Student: The target is a DUF3303 domain-containing protein from Rhodospirillaceae, possibly just one domain: MKNFICVHEFKSESLQEKYFEAIRYFEDRSVSSIKDGKAHFLMNFNNGTESMKMFCWWEAVDADAIIEKLGEMNVFFETECIEMNNVFDTRTDQS

The starting binder is a nanobody: QVQLQESGGGLVQAGDSLRLSCAASGRTSDILIVGWFRQAPGKEREFVAGILVALGLTHYADFVKGRFTISRDNVKNTVYLQMNSLKPEDTAVYYCAALTVGSSSLPLENFDYWGQGTQVTVSS

Folding the sequences together gives this model.
Amino acid sequence: MKNFICVHEFKSESLQEKYFEAIRYFEDRSVSSIKDGKAHFLMNFNNGTESMKMFCWWEAVDADAIIEKLGEMNVFFETECIEMNNVFDTRTDQS
Amino acid sequence: QVQLQESGGGLVQAGDSLRLSCAASGRTSDILIVGWFRQAPGKEREFVAGILVALGLTHYADFVKGRFTISRDNVKNTVYLQMNSLKPEDTAVYYCAALTVGSSSLPLENFDYWGQGTQVTVSS
């Protein structure tokens, strides 16, 4: 499994609004239970409707697996996934 | 075009469990949300549970939260409703429904595609 940072750009303000409306109704916690297969969603960073972009961290075999896993979410936004070679995570550093 | 087929209904005793399945075929990549609904004799159809398919996010009606669990397994295009601690008042026809992205209707009131229904009967 490789790390990817994905940029999602909403295709329109109307689609952005519909996306956040749908997400508001659902519990976020169940996302972490889907750990089987070729792509695992880890984190999303967003500013709600104040930004047309969201950023995600995925573990996946390749970018195509991420796009496939997103499924219908791909209607709301364009997605570019970038494989990351190095990760510095200060939450685990000893200083 | 999406086709939905429910299965797993039947006659059970109060306190029993039952697992319903909703198999989807056709343009299943168009499905955003799968929902379970039920209709008891003489009552209006009511929402039971829903799942946002891509991310596995769930939502439950207040009357079933804690007893029922909606899930999706590794077998693509199948959504389950696990019903535990069944009561006679859970007796109804259970329908699976799908909301596609082409729908303008959010929140969860206007599902585009419906299954034929599966009967669940809970005797005391």

What is its site like?

Tutor: It is largely helical, with exposed aromatic and aliphatic side chains. All structures and binding effects here are inferred by computation, not observed. Numbering runs sequentially along each chain, without an antibody scheme. The binder's CDR2 covers target Ile23, Tyr25, Phe26, Val31 and Met73, while CDR1 and CDR3 also reach target Glu72, Val75 and Phe76.

Student: The first trial pairs p.Leu57Phe with p.Pro107Ala. In CDR2, Leu57 touches target Phe26 and Val31; in CDR3, Pro107 touches target Tyr25. Does this strengthen or weaken the complex?

Tutor: It is predicted to strengthen it greatly, making this the incumbent, the design that subsequent mutations build on. Phe57 nestles among target Ile23, Phe26, Arg29 and Phe41, Ala107 makes no lasting contact, and binder His59 gains a hydrogen bond to target Glu27. The ring probably fills more space, though neither mutation is tested alone.

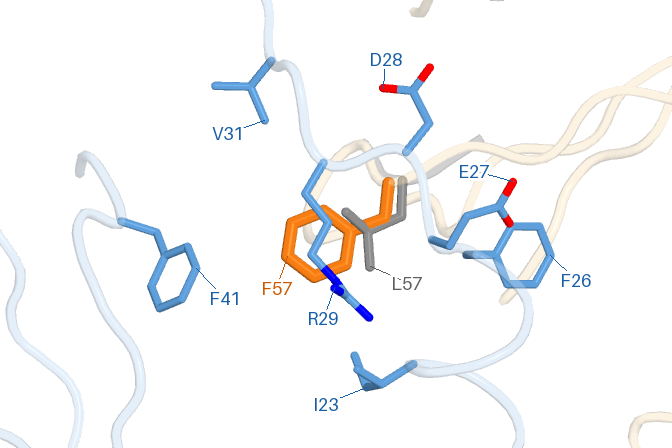
Binder p.Leu57Phe, old side chain gray and new orange, with target residues including Ile23, Phe26, Arg29 and Phe41 in blue. Dashes in these pictures mark polar contacts in a single prediction; only those that persist from model to model count as bonds in the text.

Student: Is p.Ile33Thr with p.Ser104Asp favourable or unfavourable? CDR1's Ile33 meets target Phe26, and CDR3's Ser104 has no steady partner.

Tutor: Neither; it looks neutral in the prediction, so the incumbent stays. Thr33 still meets target Phe26 and Asp104 remains free, suggesting some tolerance at both positions.

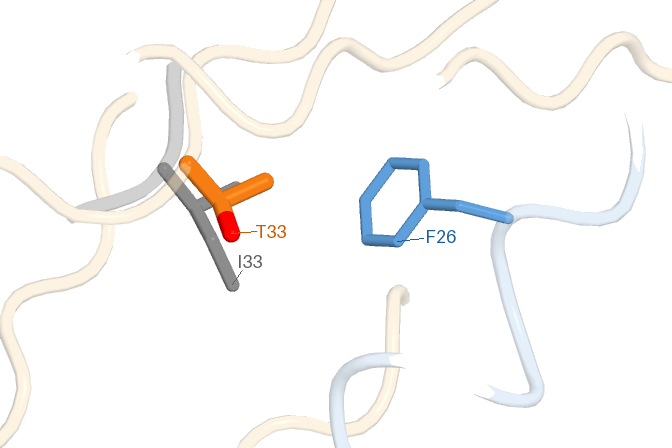
Binder p.Ile33Thr beside target Phe26.

Student: Do p.Ala54Pro and p.Val101Pro improve or worsen binding? CDR2's Ala54 touches target Leu70. CDR3's Val101 touches target Glu72 and Val75, with a backbone hydrogen bond to Lys18.

Tutor: They improve predicted binding, and both carry forward. The prolines keep those contacts, Pro54 adding target Met73 and Pro101 adding target Phe76. Binder Leu55 reaches target Trp58, and binder Ser105 and Leu106 hydrogen-bond to target Glu21. Proline may steady the loops while supplying nonpolar surface.

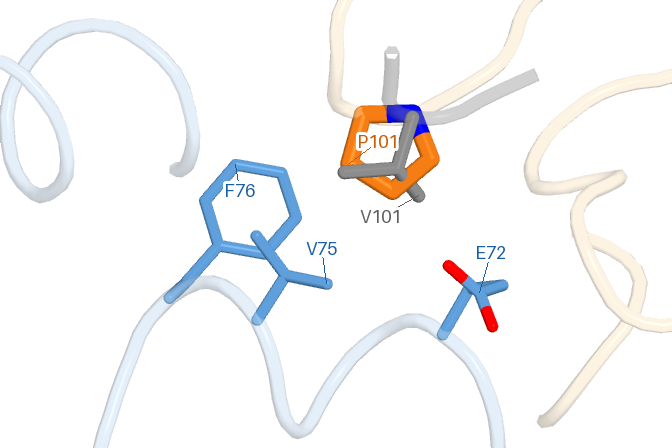
Binder p.Val101Pro with target Glu72, Val75 and Phe76.

Student: Is p.Leu55Ile with p.Pro101Asn and p.Leu108Phe a downgrade? Leu55 and Pro101 sit as just described, and CDR3's Leu108 lies against target Tyr25 and Phe26.

Tutor: Yes, a large predicted downgrade. Ile55 and Phe108 keep their partners, but Asn101 trades its packing for a hydrogen bond to target Glu72. Binder Phe57 loses some contacts, and binder Thr58 loses its backbone bond to target Asp28. An amide may suit the nonpolar patch poorly, though any of the three could contribute.

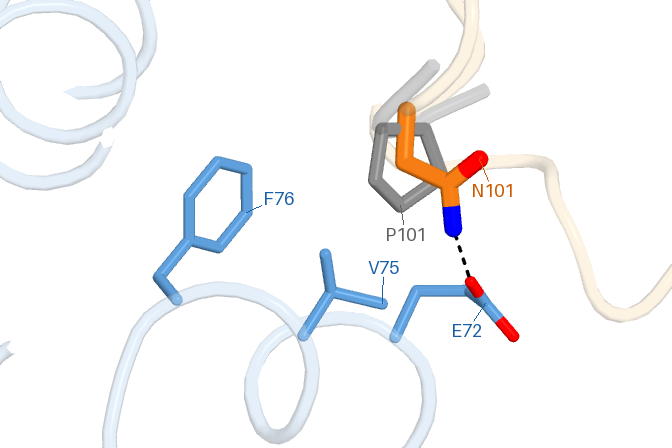
Binder p.Pro101Asn with target Glu72, Val75 and Phe76.

Student: Estimate the effect of p.Phe57Asp with p.Leu108Asp, replacing two residues that contact target Phe26.

Tutor: It likely impairs binding severely. No reliable pose emerges, so new contacts are unknown. Burying carboxylates against aromatic rings is plausibly costly.

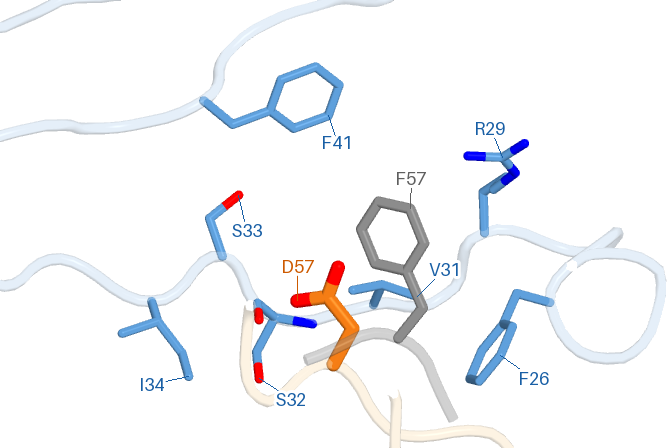
Binder p.Phe57Asp with target residues including Phe26, Arg29 and Phe41.

Student: Should I prioritize p.Gly50Leu, p.Pro101Trp and p.Ser104Phe together? CDR2's Gly50 grazes target Phe26, Pro101 covers target Val75 and Phe76, and Ser104 now grazes target Lys18.

Tutor: No, deprioritize them; predicted binding falls sharply, and the binder's placement is uncertain. Three bulkier side chains may crowd the interface or distort the loops.

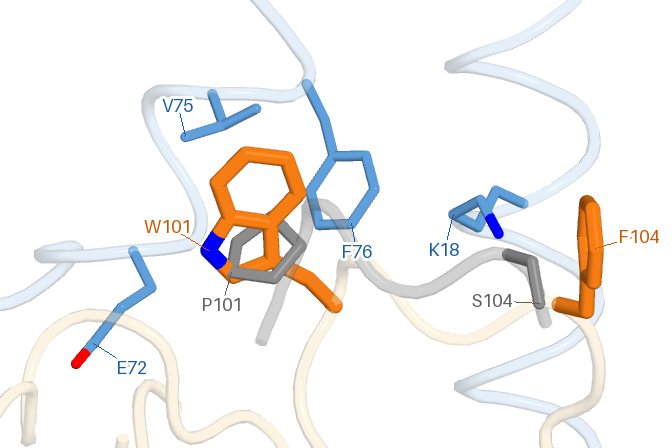
Binder p.Pro101Trp and p.Ser104Phe with target Lys18, Glu72, Val75 and Phe76.

Student: Does p.Phe57Gln with p.Ser104Asn strengthen or weaken the complex? Phe57 occupies the pocket by target Phe41, and Ser104 skims target Lys18.

Tutor: It weakens the modelled complex greatly. Gln57 retains only target Phe26, Asn104 has no stable partner, and binder Thr58 loses its backbone bond. Losing the ring seems the likelier cause, since position 104 tolerates aspartate.

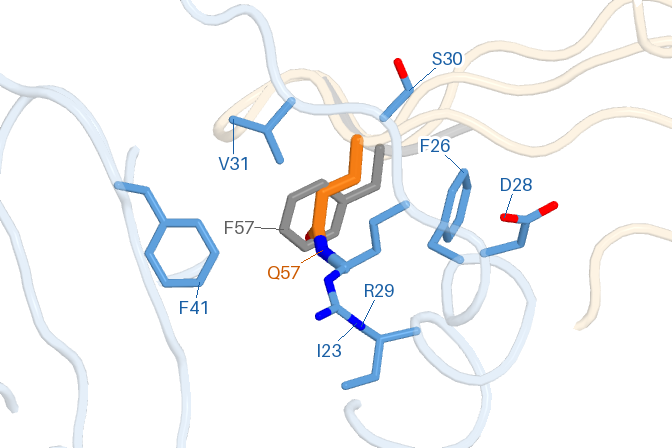
Binder p.Phe57Gln with target residues including Ile23, Phe26, Arg29 and Phe41.

Student: Is p.Asp30Trp with p.Phe57Pro favourable? CDR1's Asp30 sits near the like-charged target Glu72, and Phe57 fills its pocket.

Tutor: Strongly unfavourable, by prediction, with no dependable pose. Proline probably cannot replace the aromatic ring and may bend CDR2, obscuring any benefit of removing the charge.

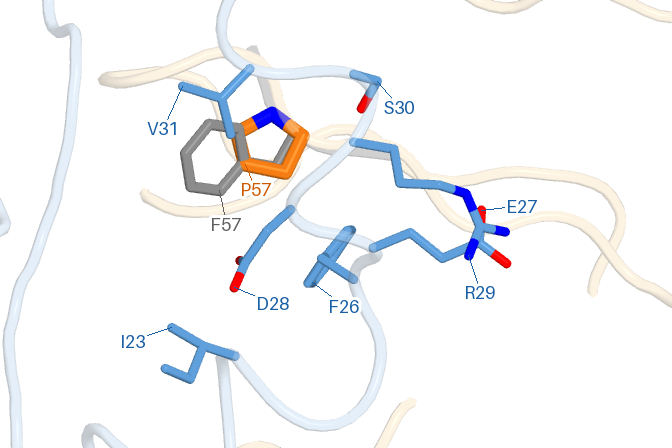
Binder p.Phe57Pro with target residues including Ile23, Phe26 and Arg29.

Student: Do p.Leu52Ile and p.His59Tyr in CDR2 improve or worsen binding? Leu52 bridges target Phe26 and Met73. His59 touches target Tyr25 and Phe26, hydrogen-bonding to the former's backbone.

Tutor: They worsen computed binding considerably, leaving no trustworthy placement. Tyrosine may be too long to preserve that bond, or isoleucine's branching may fit badly.

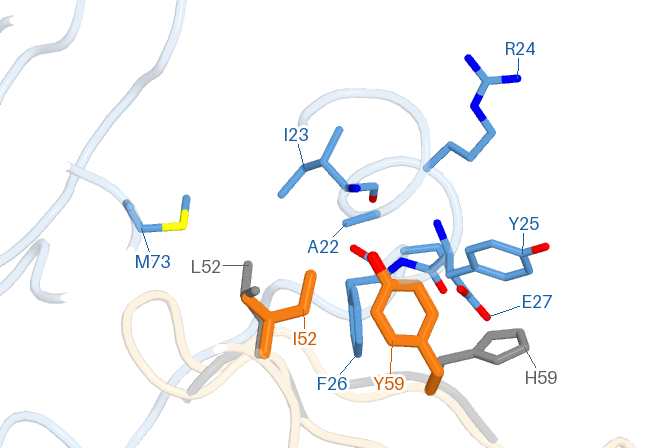
Binder p.His59Tyr and p.Leu52Ile, overlaid on the incumbent's pose, near target Tyr25, Phe26 and Met73.

Student: Is p.Ser29Tyr with p.Ile33Met in CDR1 a downgrade? Ser29 brushes target Glu72, and Ile33 rests on target Phe26.

Tutor: Yes, a steep one in the prediction. Tyr29 stays peripheral and Met33 adds target Ala22, but CDR3 loses contacts with target Glu21, Tyr25 and Phe26. The longer methionine may nudge that loop aside.

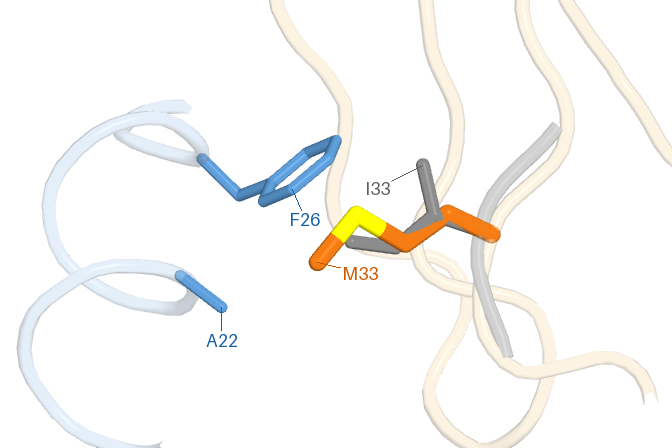
Binder p.Ile33Met with target Ala22 and Phe26.

Student: What do you estimate for p.Phe57Leu with p.Leu108Ile? Both old residues touch target Phe26, and Leu108 also meets target Tyr25.

Tutor: They likely impair binding. Leu57 contacts target Phe26, Glu27 and Asp28 but misses Ile23, Arg29 and Phe41, while Ile108 loses target Phe26. A new salt bridge from binder Lys65 to target Glu27 apparently cannot compensate.

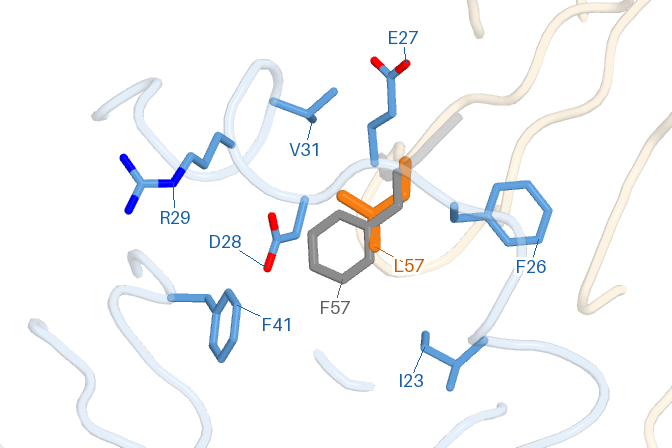
Binder p.Phe57Leu with target residues including Phe26, Glu27, Asp28 and Phe41.

Student: Should I prioritize p.Pro54Ser, p.Phe57Leu and p.Ser103Ala? Pro54 touches target Leu70 and Met73, Phe57 holds its pocket, and CDR3's Ser103 bonds through its backbone to target Lys18.

Tutor: No; expected binding drops heavily. Ser54 loses target Met73, and Leu57 reaches only target Phe26 and Val31. Ala103 keeps the backbone bond, so reduced CDR2 packing is the likelier explanation.

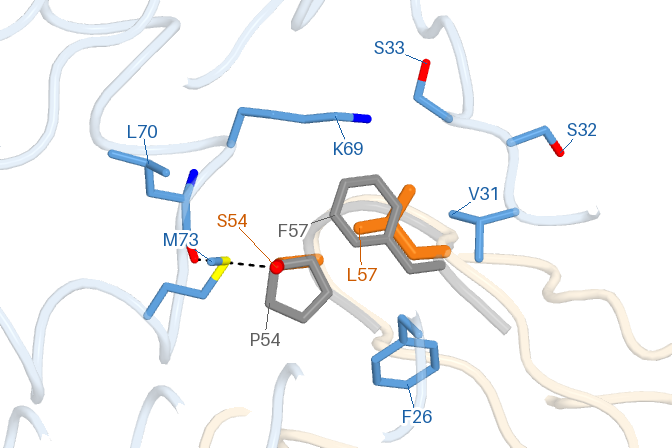
Binder p.Phe57Leu and p.Pro54Ser near target Phe26, Val31, Leu70 and Met73.

Student: Do p.Ile51Asn and p.Leu55Gly in CDR2 strengthen or weaken the complex? Ile51 hardly reaches target Phe26, while Leu55 leans on target Trp58.

Tutor: They are predicted to weaken it greatly, and no convincing pose remains. Glycine removes a nonpolar side chain and adds flexibility, while asparagine may undermine the loop's internal support.

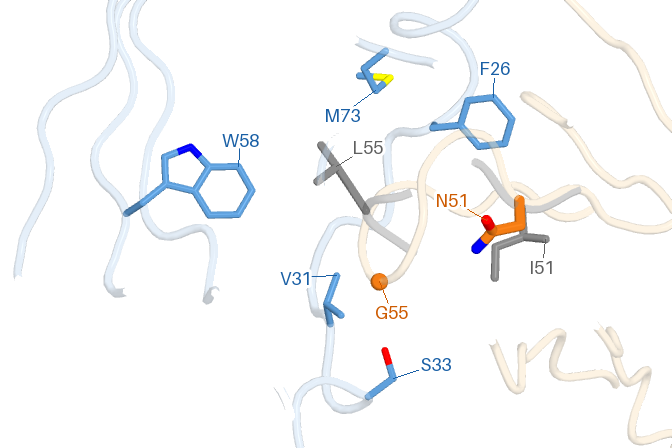
Binder p.Leu55Gly and p.Ile51Asn, overlaid on the incumbent's pose, near target Phe26, Trp58 and Met73.

Student: Are p.Asp30Ser, p.Gly102Phe and p.Ser104Gln favourable together? Asp30 neighbours target Glu72, while CDR3's Gly102 and Ser104 brush target Lys18.

Tutor: Favourable, by prediction, and all three join the incumbent. Phe102 settles against target Val75, while Ser30 and Gln104 make only glancing contacts. Added packing and relief of charge repulsion could both help.

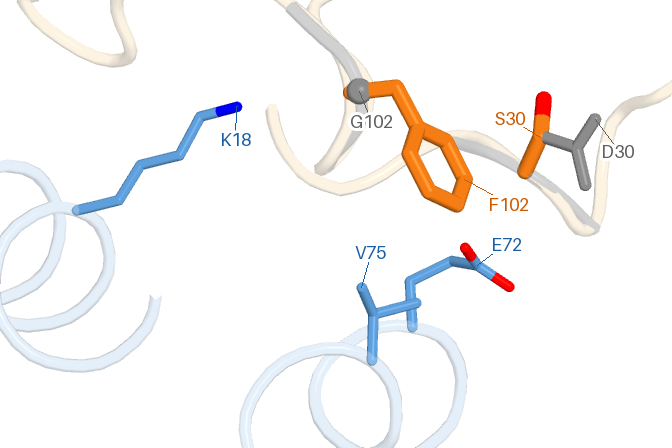
Binder p.Gly102Phe and p.Asp30Ser with target Lys18, Glu72 and Val75.

Student: Do p.Ile31Leu, p.Pro101Thr and p.Ser105Val improve or worsen binding? CDR1's Ile31 grazes target Glu72, Pro101 covers target Glu72, Val75 and Phe76, and Ser105 hydrogen-bonds to target Glu21.

Tutor: They worsen predicted binding greatly. The pose shifts, Leu31 and Thr101 lack steady contacts, and Val105 meets target Tyr25 instead. Losing both proline and the serine hydroxyl may unmoor CDR3.

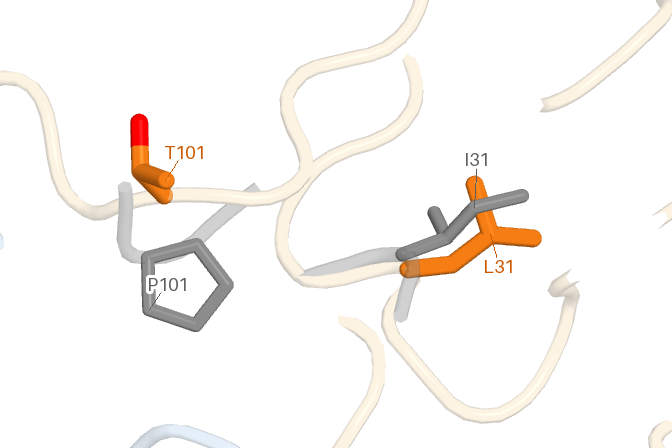
Binder p.Pro101Thr and p.Ile31Leu, with the incumbent overlaid on the variant's pose and no target residue near enough to draw.

Student: Is p.Leu99Arg with p.Asp112Glu a downgrade? Neither CDR3 residue steadily touches the target.

Tutor: Yes, a predicted downgrade. Neither replacement does either, so the contacts leave this unexplained.

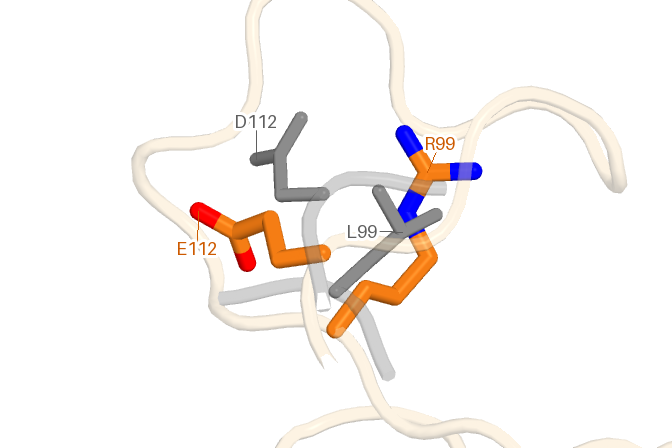
Binder p.Leu99Arg and p.Asp112Glu, with no target residue near enough to draw.

Student: Estimate the effect of p.Pro54Ala, p.Phe57Leu and p.Phe102Gly. Pro54 touches target Leu70 and Met73, Phe57 its pocket, and Phe102 target Val75.

Tutor: They likely impair binding severely. Ala54 keeps only target Leu70, Leu57 meets target Phe26 and Val31, and Gly102 loses target Val75. The smaller residues probably leave too much nonpolar surface uncovered.

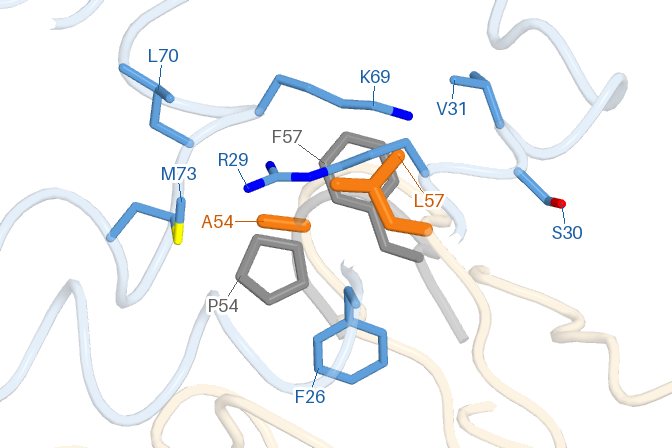
Binder p.Phe57Leu and p.Pro54Ala near target Phe26, Val31, Leu70 and Met73.

Student: Which design comes out best?

Tutor: The one carrying p.Asp30Ser, p.Ala54Pro, p.Leu57Phe, p.Val101Pro, p.Gly102Phe, p.Ser104Gln and p.Pro107Ala. It is predicted to bind far better than the start, with a confidently modelled interface: QVQLQESGGGLVQAGDSLRLSCAASGRTSSILIVGWFRQAPGKEREFVAGILVPLGFTHYADFVKGRFTISRDNVKNTVYLQMNSLKPEDTAVYYCAALTPFSQSLALENFDYWGQGTQVTVSS

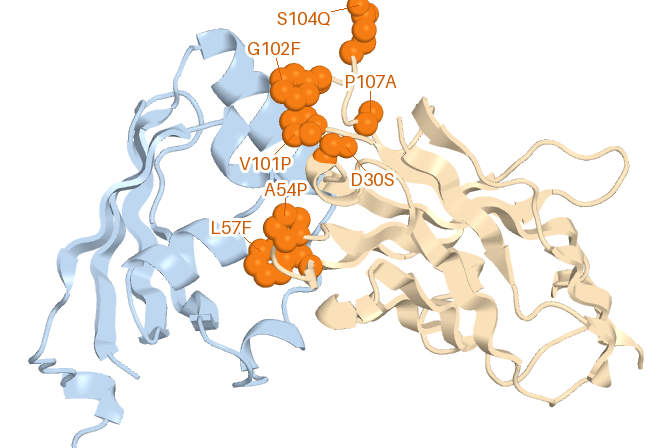
The final complex, target pale blue and binder pale orange, with side chains differing from the start as orange spheres.

Student: What does this target want from a binder?

Tutor: The predictions favour close nonpolar packing edged with hydrogen bonds, although grouped mutations blur individual credit. Around target Phe26, they favour aromatic binder Phe57, supported by Leu52, His59 and Leu108. Along target Leu70 to Phe76, they favour binder Leu32, compact prolines at 54 and 101, aromatic Phe102 and a small neutral residue at 30. Binder Leu55 covers target Trp58, while binder Ser105 and the CDR3 backbone hydrogen-bond to target Glu21 and Lys18.

Binder position 104 appears permissive. The predictions discourage replacing Phe57 or Pro101, putting charge against the aromatic patch, and assuming that similar side chains, or those away from the interface, can be swapped freely.